User: The target is a SnoaL-like domain-containing protein from Cystobacterineae.

Target sequence: MAKQPVEIVESMLMEIGGRLLFEDDDLSGTLADTNGSPFEFDEGEVERADWDGRGRIAFRARINFVGDTPAEQGENGEKVEATATGSLVHVDGKWTIESATTTSTHVVR

Starting minibinder: SVRERFESILDEAYEAKPFKDVSEKELFELFSKAIDTAEGKVPYKDVANKLSPERKKLFLRLSNFIKFVAKRRALEANQ

Expert: All structures and effects on binding here are computed rather than measured.

User: Is the binder's R61Y variant predicted to bind the target worse?

Expert: Yes, worse. On binder helix 4, R61 hydrogen-bonds to the backbone of target F22 and E23 and forms a salt bridge with D25. Tyrosine yields no reliable pose, possibly because it lacks arginine's charge and flexible reach.

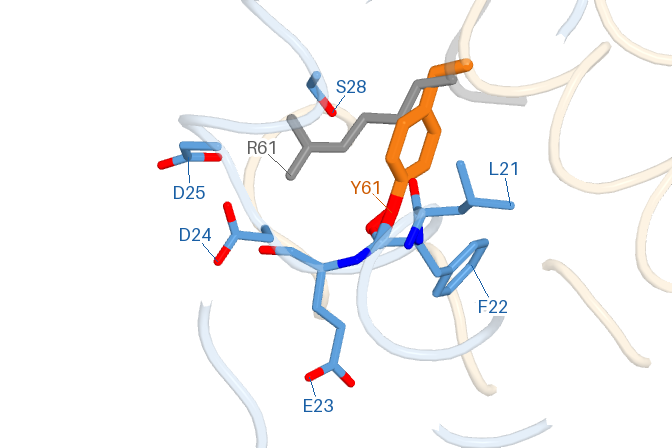
R61Y, with the old side chain gray, the new one orange, and target residues including F22, E23 and D25 blue. Here and below, any dashes link polar atoms that lie close in one sampled model; the text goes by what most predictions agree on, which may be fewer bonds.

User: Does R61S+R72Y give better predicted affinity than the running best has?

Expert: No, poorer affinity. The mutations remove the charges that pair with target D25 and E15, respectively. The resulting pose is uncertain, and neither mutation can be blamed alone.

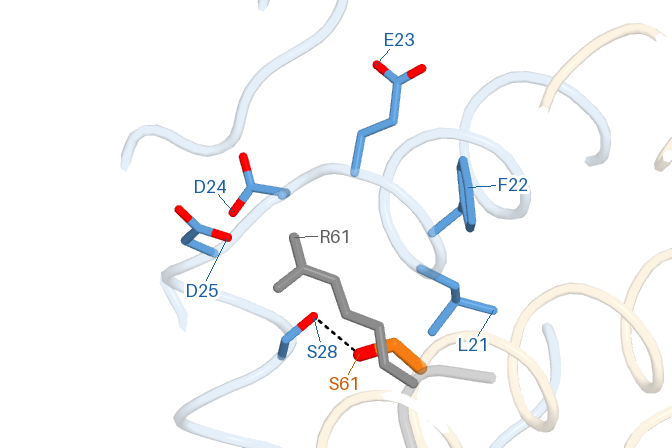
R61S beside target F22, E23 and D25.

User: Will P53R+F68Y let the modelled binder engage more strongly?

Expert: Yes, more strongly, making this the running best. On helix 4, R53 pairs with target D33, where proline had no lasting contact, while Y68 keeps phenylalanine's packing against target M14, E15 and G18. Binder K57 also gains a salt bridge with target D25. Charge pairing may help, though neither mutation is isolated.

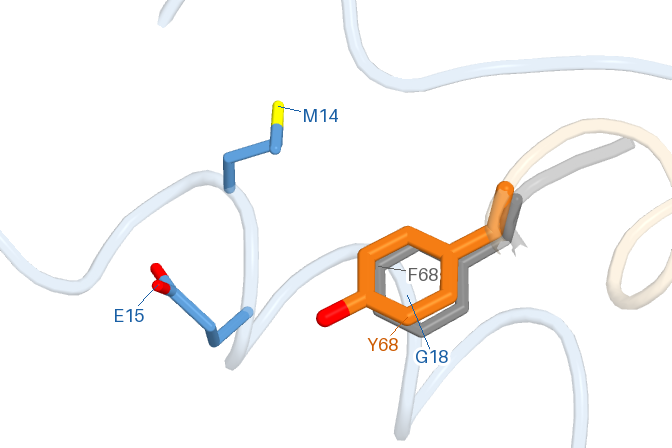
F68Y beside target M14, E15 and G18.

User: What is the expected affinity change for L60R?

Expert: A large decrease. L60, on helix 4, rests against target L31 and A32. Arginine gives no dependable pose; a long, charged side chain probably suits this nonpolar patch poorly.

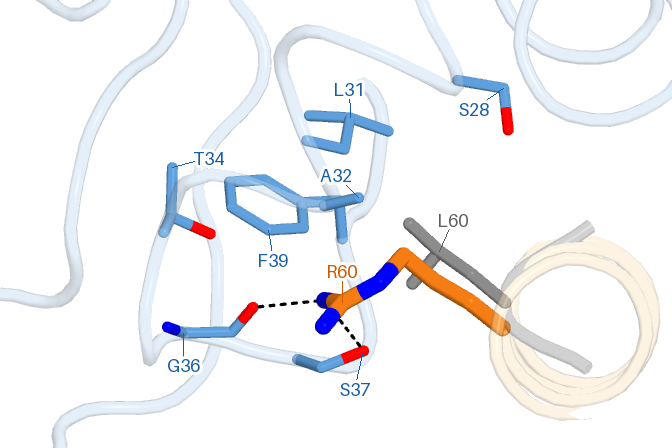
L60R beside target L31 and A32.

User: Is R61Q expected to bind worse?

Expert: Yes, worse. Glutamine still touches target F22 and S28 and hydrogen-bonds to S28, but loses arginine's bond to the F22 backbone. A shorter, neutral side chain may be a poorer match for this acidic region.

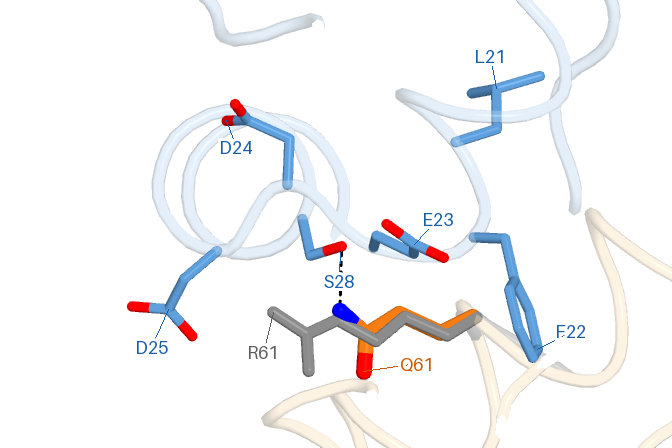
R61Q beside target F22 and S28.

User: Does Y14F+K57G improve predicted affinity over the running best?

Expert: No, affinity is poorer. Position 14, on binder helix 1, lets go of target F22, and glycine gives up K57's contacts with target D25, S28 and G29. Salt bridges to target D33 and E40 also disappear. Glycine might loosen helix 4, but either mutation could be responsible.

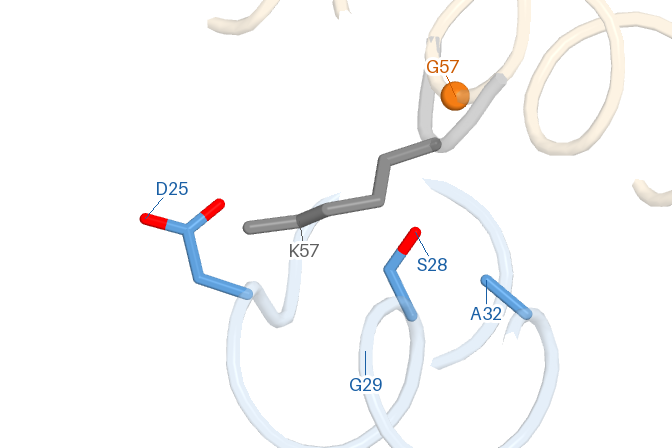
K57G beside target D25, S28 and G29.

User: Will N64V strengthen predicted binding?

Expert: No, it weakens it greatly. N64, on helix 4, lies against target L21 and F39 and hydrogen-bonds to the F39 backbone. Valine touches target F22 instead, and nearby binder residues lose packing. Its side chain cannot hydrogen-bond, a likely part of the cost.

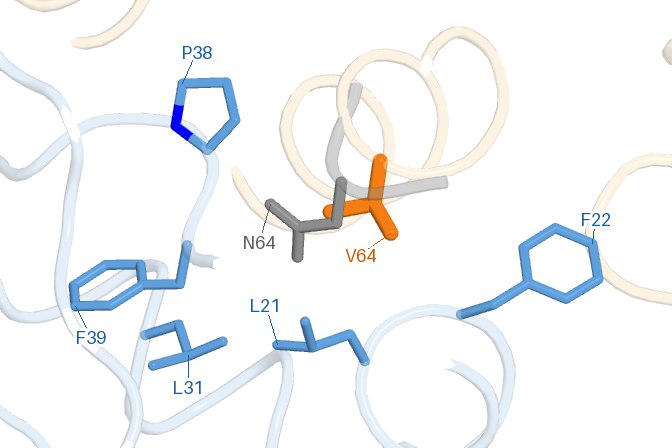
N64V beside target L21, F22 and F39.

User: What affinity change is expected for Y44F+K71R?

Expert: An increase, so both mutations carry forward. On helix 3, F44 keeps tyrosine's contacts with the target loop at S37 and P38 and adds G36. On helix 4, R71 reproduces lysine's contacts with target M14, E40 and F41. Closer loop packing is a plausible reason, but the two effects cannot be separated.

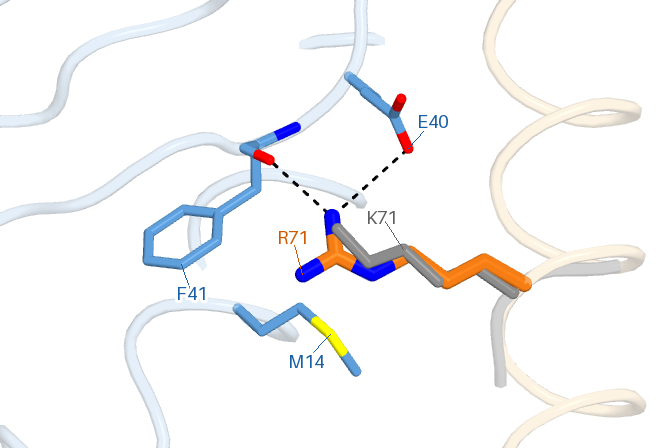
K71R beside target M14, E40 and F41.

User: Is L60R+R61Q predicted to bind worse?

Expert: Yes, far worse, and no trustworthy pose emerges. Each mutation was already unfavorable alone. Together they probably disturb both the packing on target L31 and A32 and the bond to its F22 backbone.

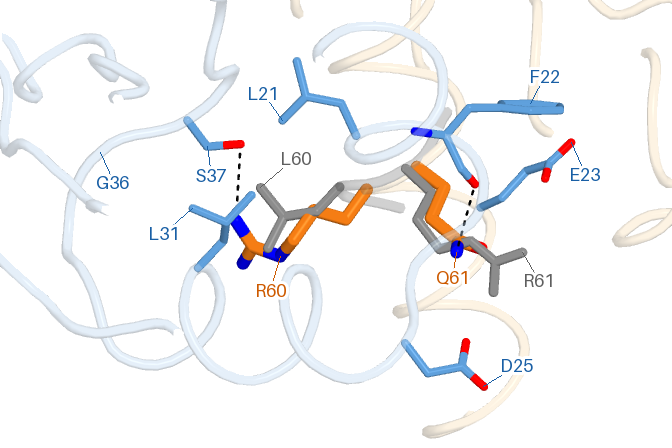
L60R+R61Q beside target F22, D25 and L31.

User: Does N49P give better computed affinity than the running best has?

Expert: No, much poorer affinity. Neither asparagine nor proline steadily touches the target here, so the contacts do not explain it. Proline lacks a backbone amide hydrogen and may distort binder helix 3.

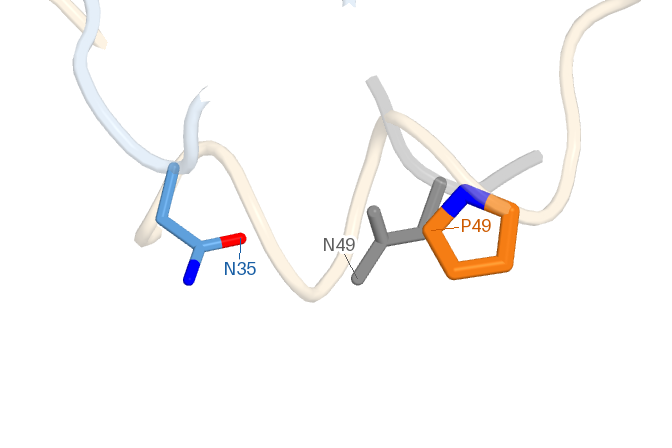
N49P with target N35.

User: Will N64I let the modelled binder engage more strongly?

Expert: No, far less strongly. Isoleucine keeps the contact with target L21 but loses the hydrogen bond to the F39 backbone. Like the valine result, this suggests that hydrophobic packing cannot replace asparagine's amide.

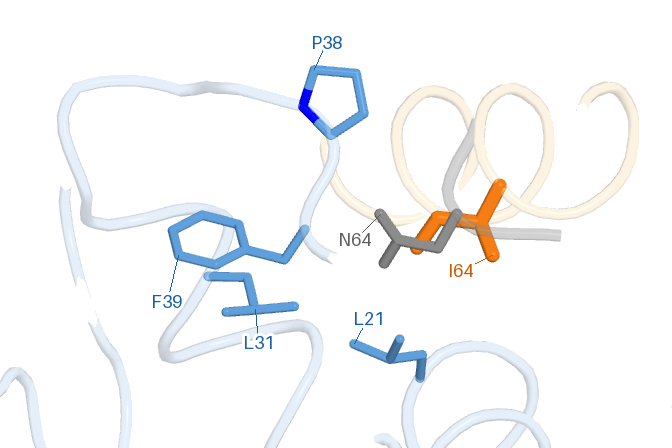
N64I beside target L21 and F39.

User: What is the expected affinity change for K56R+R61K?

Expert: A decrease. K56, on helix 4, contacts target A32 and bonds to its backbone, whereas arginine only grazes it. K61 pairs with target D25 but drops the F22 backbone bond, and binder K57 loses its own bridge to D25. Conserving charge appears insufficient for this pair.

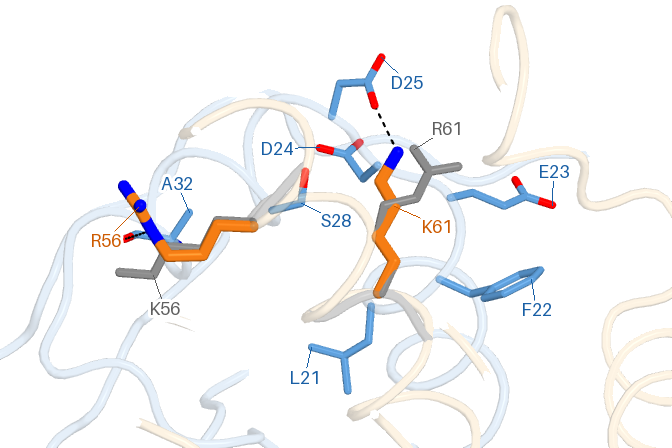
K56R+R61K beside target F22, D25 and A32.

User: Is K67M expected to bind worse?

Expert: Yes, worse. On helix 4, K67 forms salt bridges with target E40 and D68. Methionine settles against target P38 instead, which apparently does not make up for the lost charge pairing.

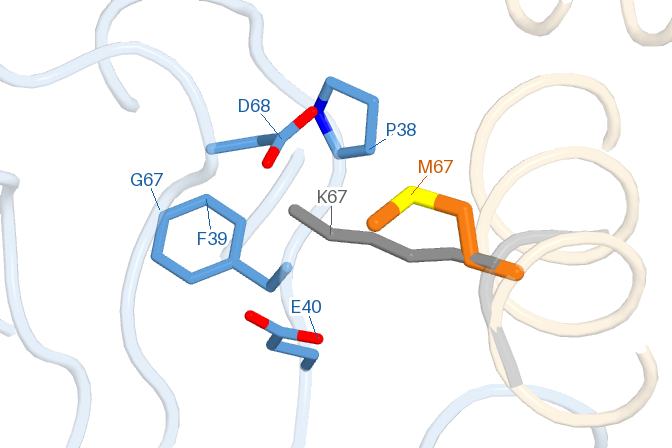
K67M beside target P38, E40 and D68.

User: Does F44L+R72M improve predicted affinity?

Expert: No, affinity is much poorer. Leucine keeps target P38 but loses the ring's contacts with G36 and S37. M72 leans on target M14, which arginine only brushed. Reduced loop coverage may matter, though either mutation could contribute.

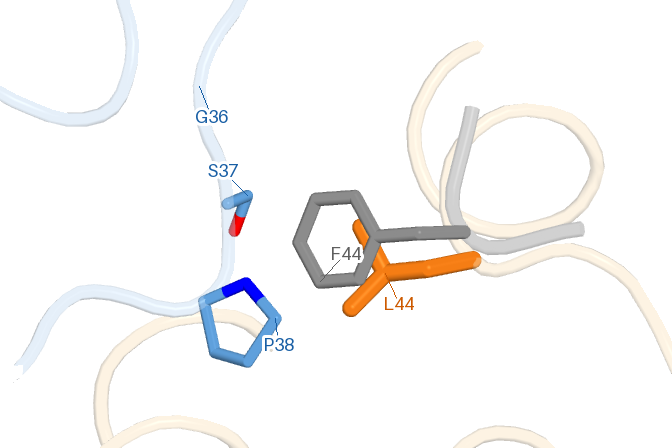
F44L beside target G36, S37 and P38.

User: Will F44I let the modelled binder engage more strongly?

Expert: No, less strongly. Isoleucine reaches target S37 and P38 but not G36, and binder L60 shifts from target L31 to G36. A flat ring seems to cover this loop better than a branched chain.

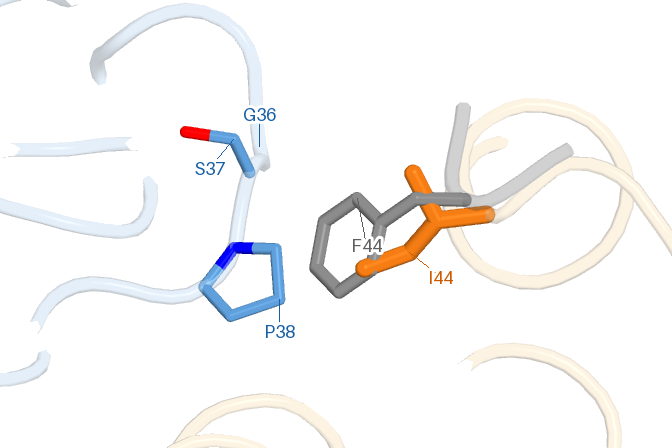
F44I beside target G36, S37 and P38.

User: What affinity change is expected for L60T+F65L?

Expert: None to speak of, so the running best stands. T60 loses target A32 and only skims L31, while L65, also on helix 4, preserves the contact with target F22. Smaller, uncharged residues seem tolerated here, at least together.

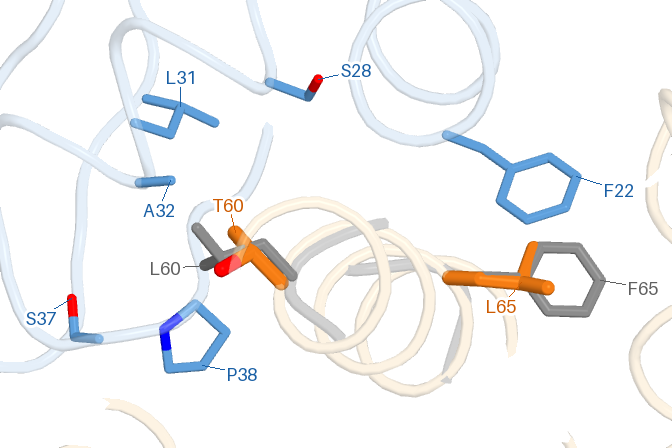
L60T+F65L beside target F22, L31 and A32.

User: Is A16Y predicted to bind worse?

Expert: No, far better, and it becomes the running best. Alanine in this binder loop makes no persistent contact, whereas tyrosine lies against target R19, F22 and E23. Binder R61 gains a salt bridge to target D25, and binder Y68 a hydrogen bond to target E15. The gains apparently outweigh binder R71's lost bonds to target E40 and F41.

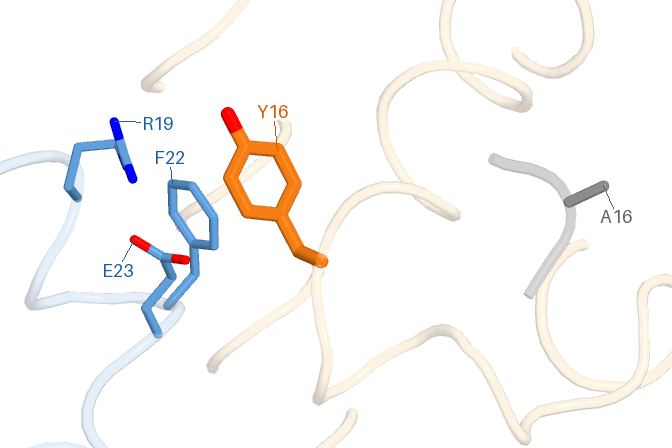
A16Y beside target R19, F22 and E23, with the old binder overlaid on the new pose.

User: Does F44Y+R61Q give better predicted affinity than the running best has?

Expert: No, poorer affinity. Y44 covers the same loop residues as phenylalanine. Q61 keeps the backbone bond to target F22 but loses the one to E23 and the D25 salt bridge. R61Q is the likelier cause, having been unfavorable alone.

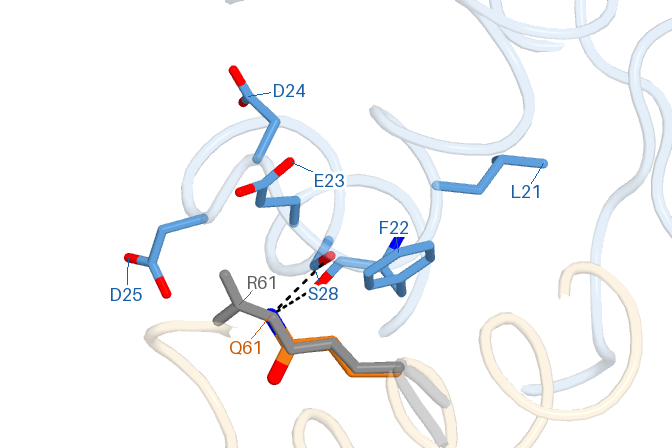
R61Q beside target F22, E23 and D25.

User: Will Y68I let the modelled binder engage more strongly?

Expert: No, far less strongly. Tyrosine spans target E15, G18, R19 and F22 and hydrogen-bonds to E15; isoleucine retains only G18 and F22. Binder N64 also loses its bond to target F39, so the ring may help seat helix 4.

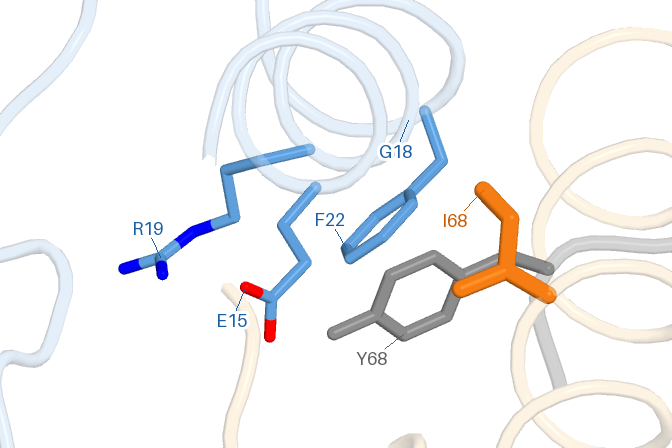
Y68I beside target E15, G18, R19 and F22.

User: Which design is best overall?

Expert: The variant carrying A16Y+Y44F+P53R+F68Y+K71R. It is predicted to bind far better than the start, with a confidently modelled interface.

Its sequence: SVRERFESILDEAYEYKPFKDVSEKELFELFSKAIDTAEGKVPFKDVANKLSRERKKLFLRLSNFIKYVARRRALEANQ

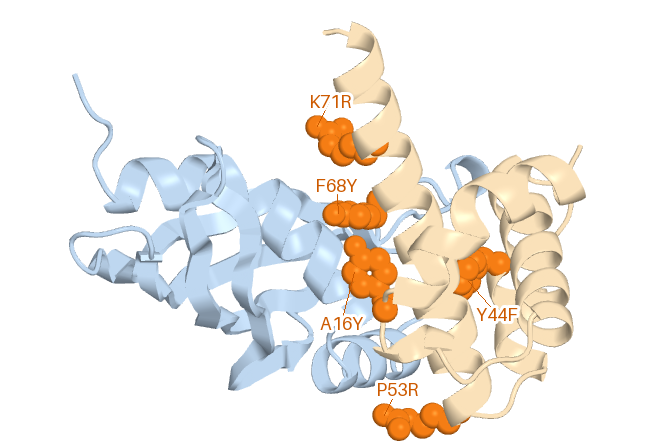
The final complex, with the target pale blue, the binder pale orange and the mutated side chains as orange spheres.

User: What does this target want from a binder?

Expert: The predictions favor aromatic rings at binder positions 16, 44 and 68: tyrosines against the target helix around R19 and F22, and F44 over the target's G36 to P38 loop. They also favor specific polar partners along binder helix 4: R61 for target D25 and the nearby backbone, N64 for the target's F39 backbone, and K67 for target E40 and D68. Binder R53 and K57 add charge pairing, though their evidence comes only from paired mutations.

The predictions argue against replacing binder R61, placing arginine at 60, putting hydrophobic residues at 64 or 67, swapping the rings at 44 or 68 for branched chains, and introducing proline at 49, even though that position makes no steady contact.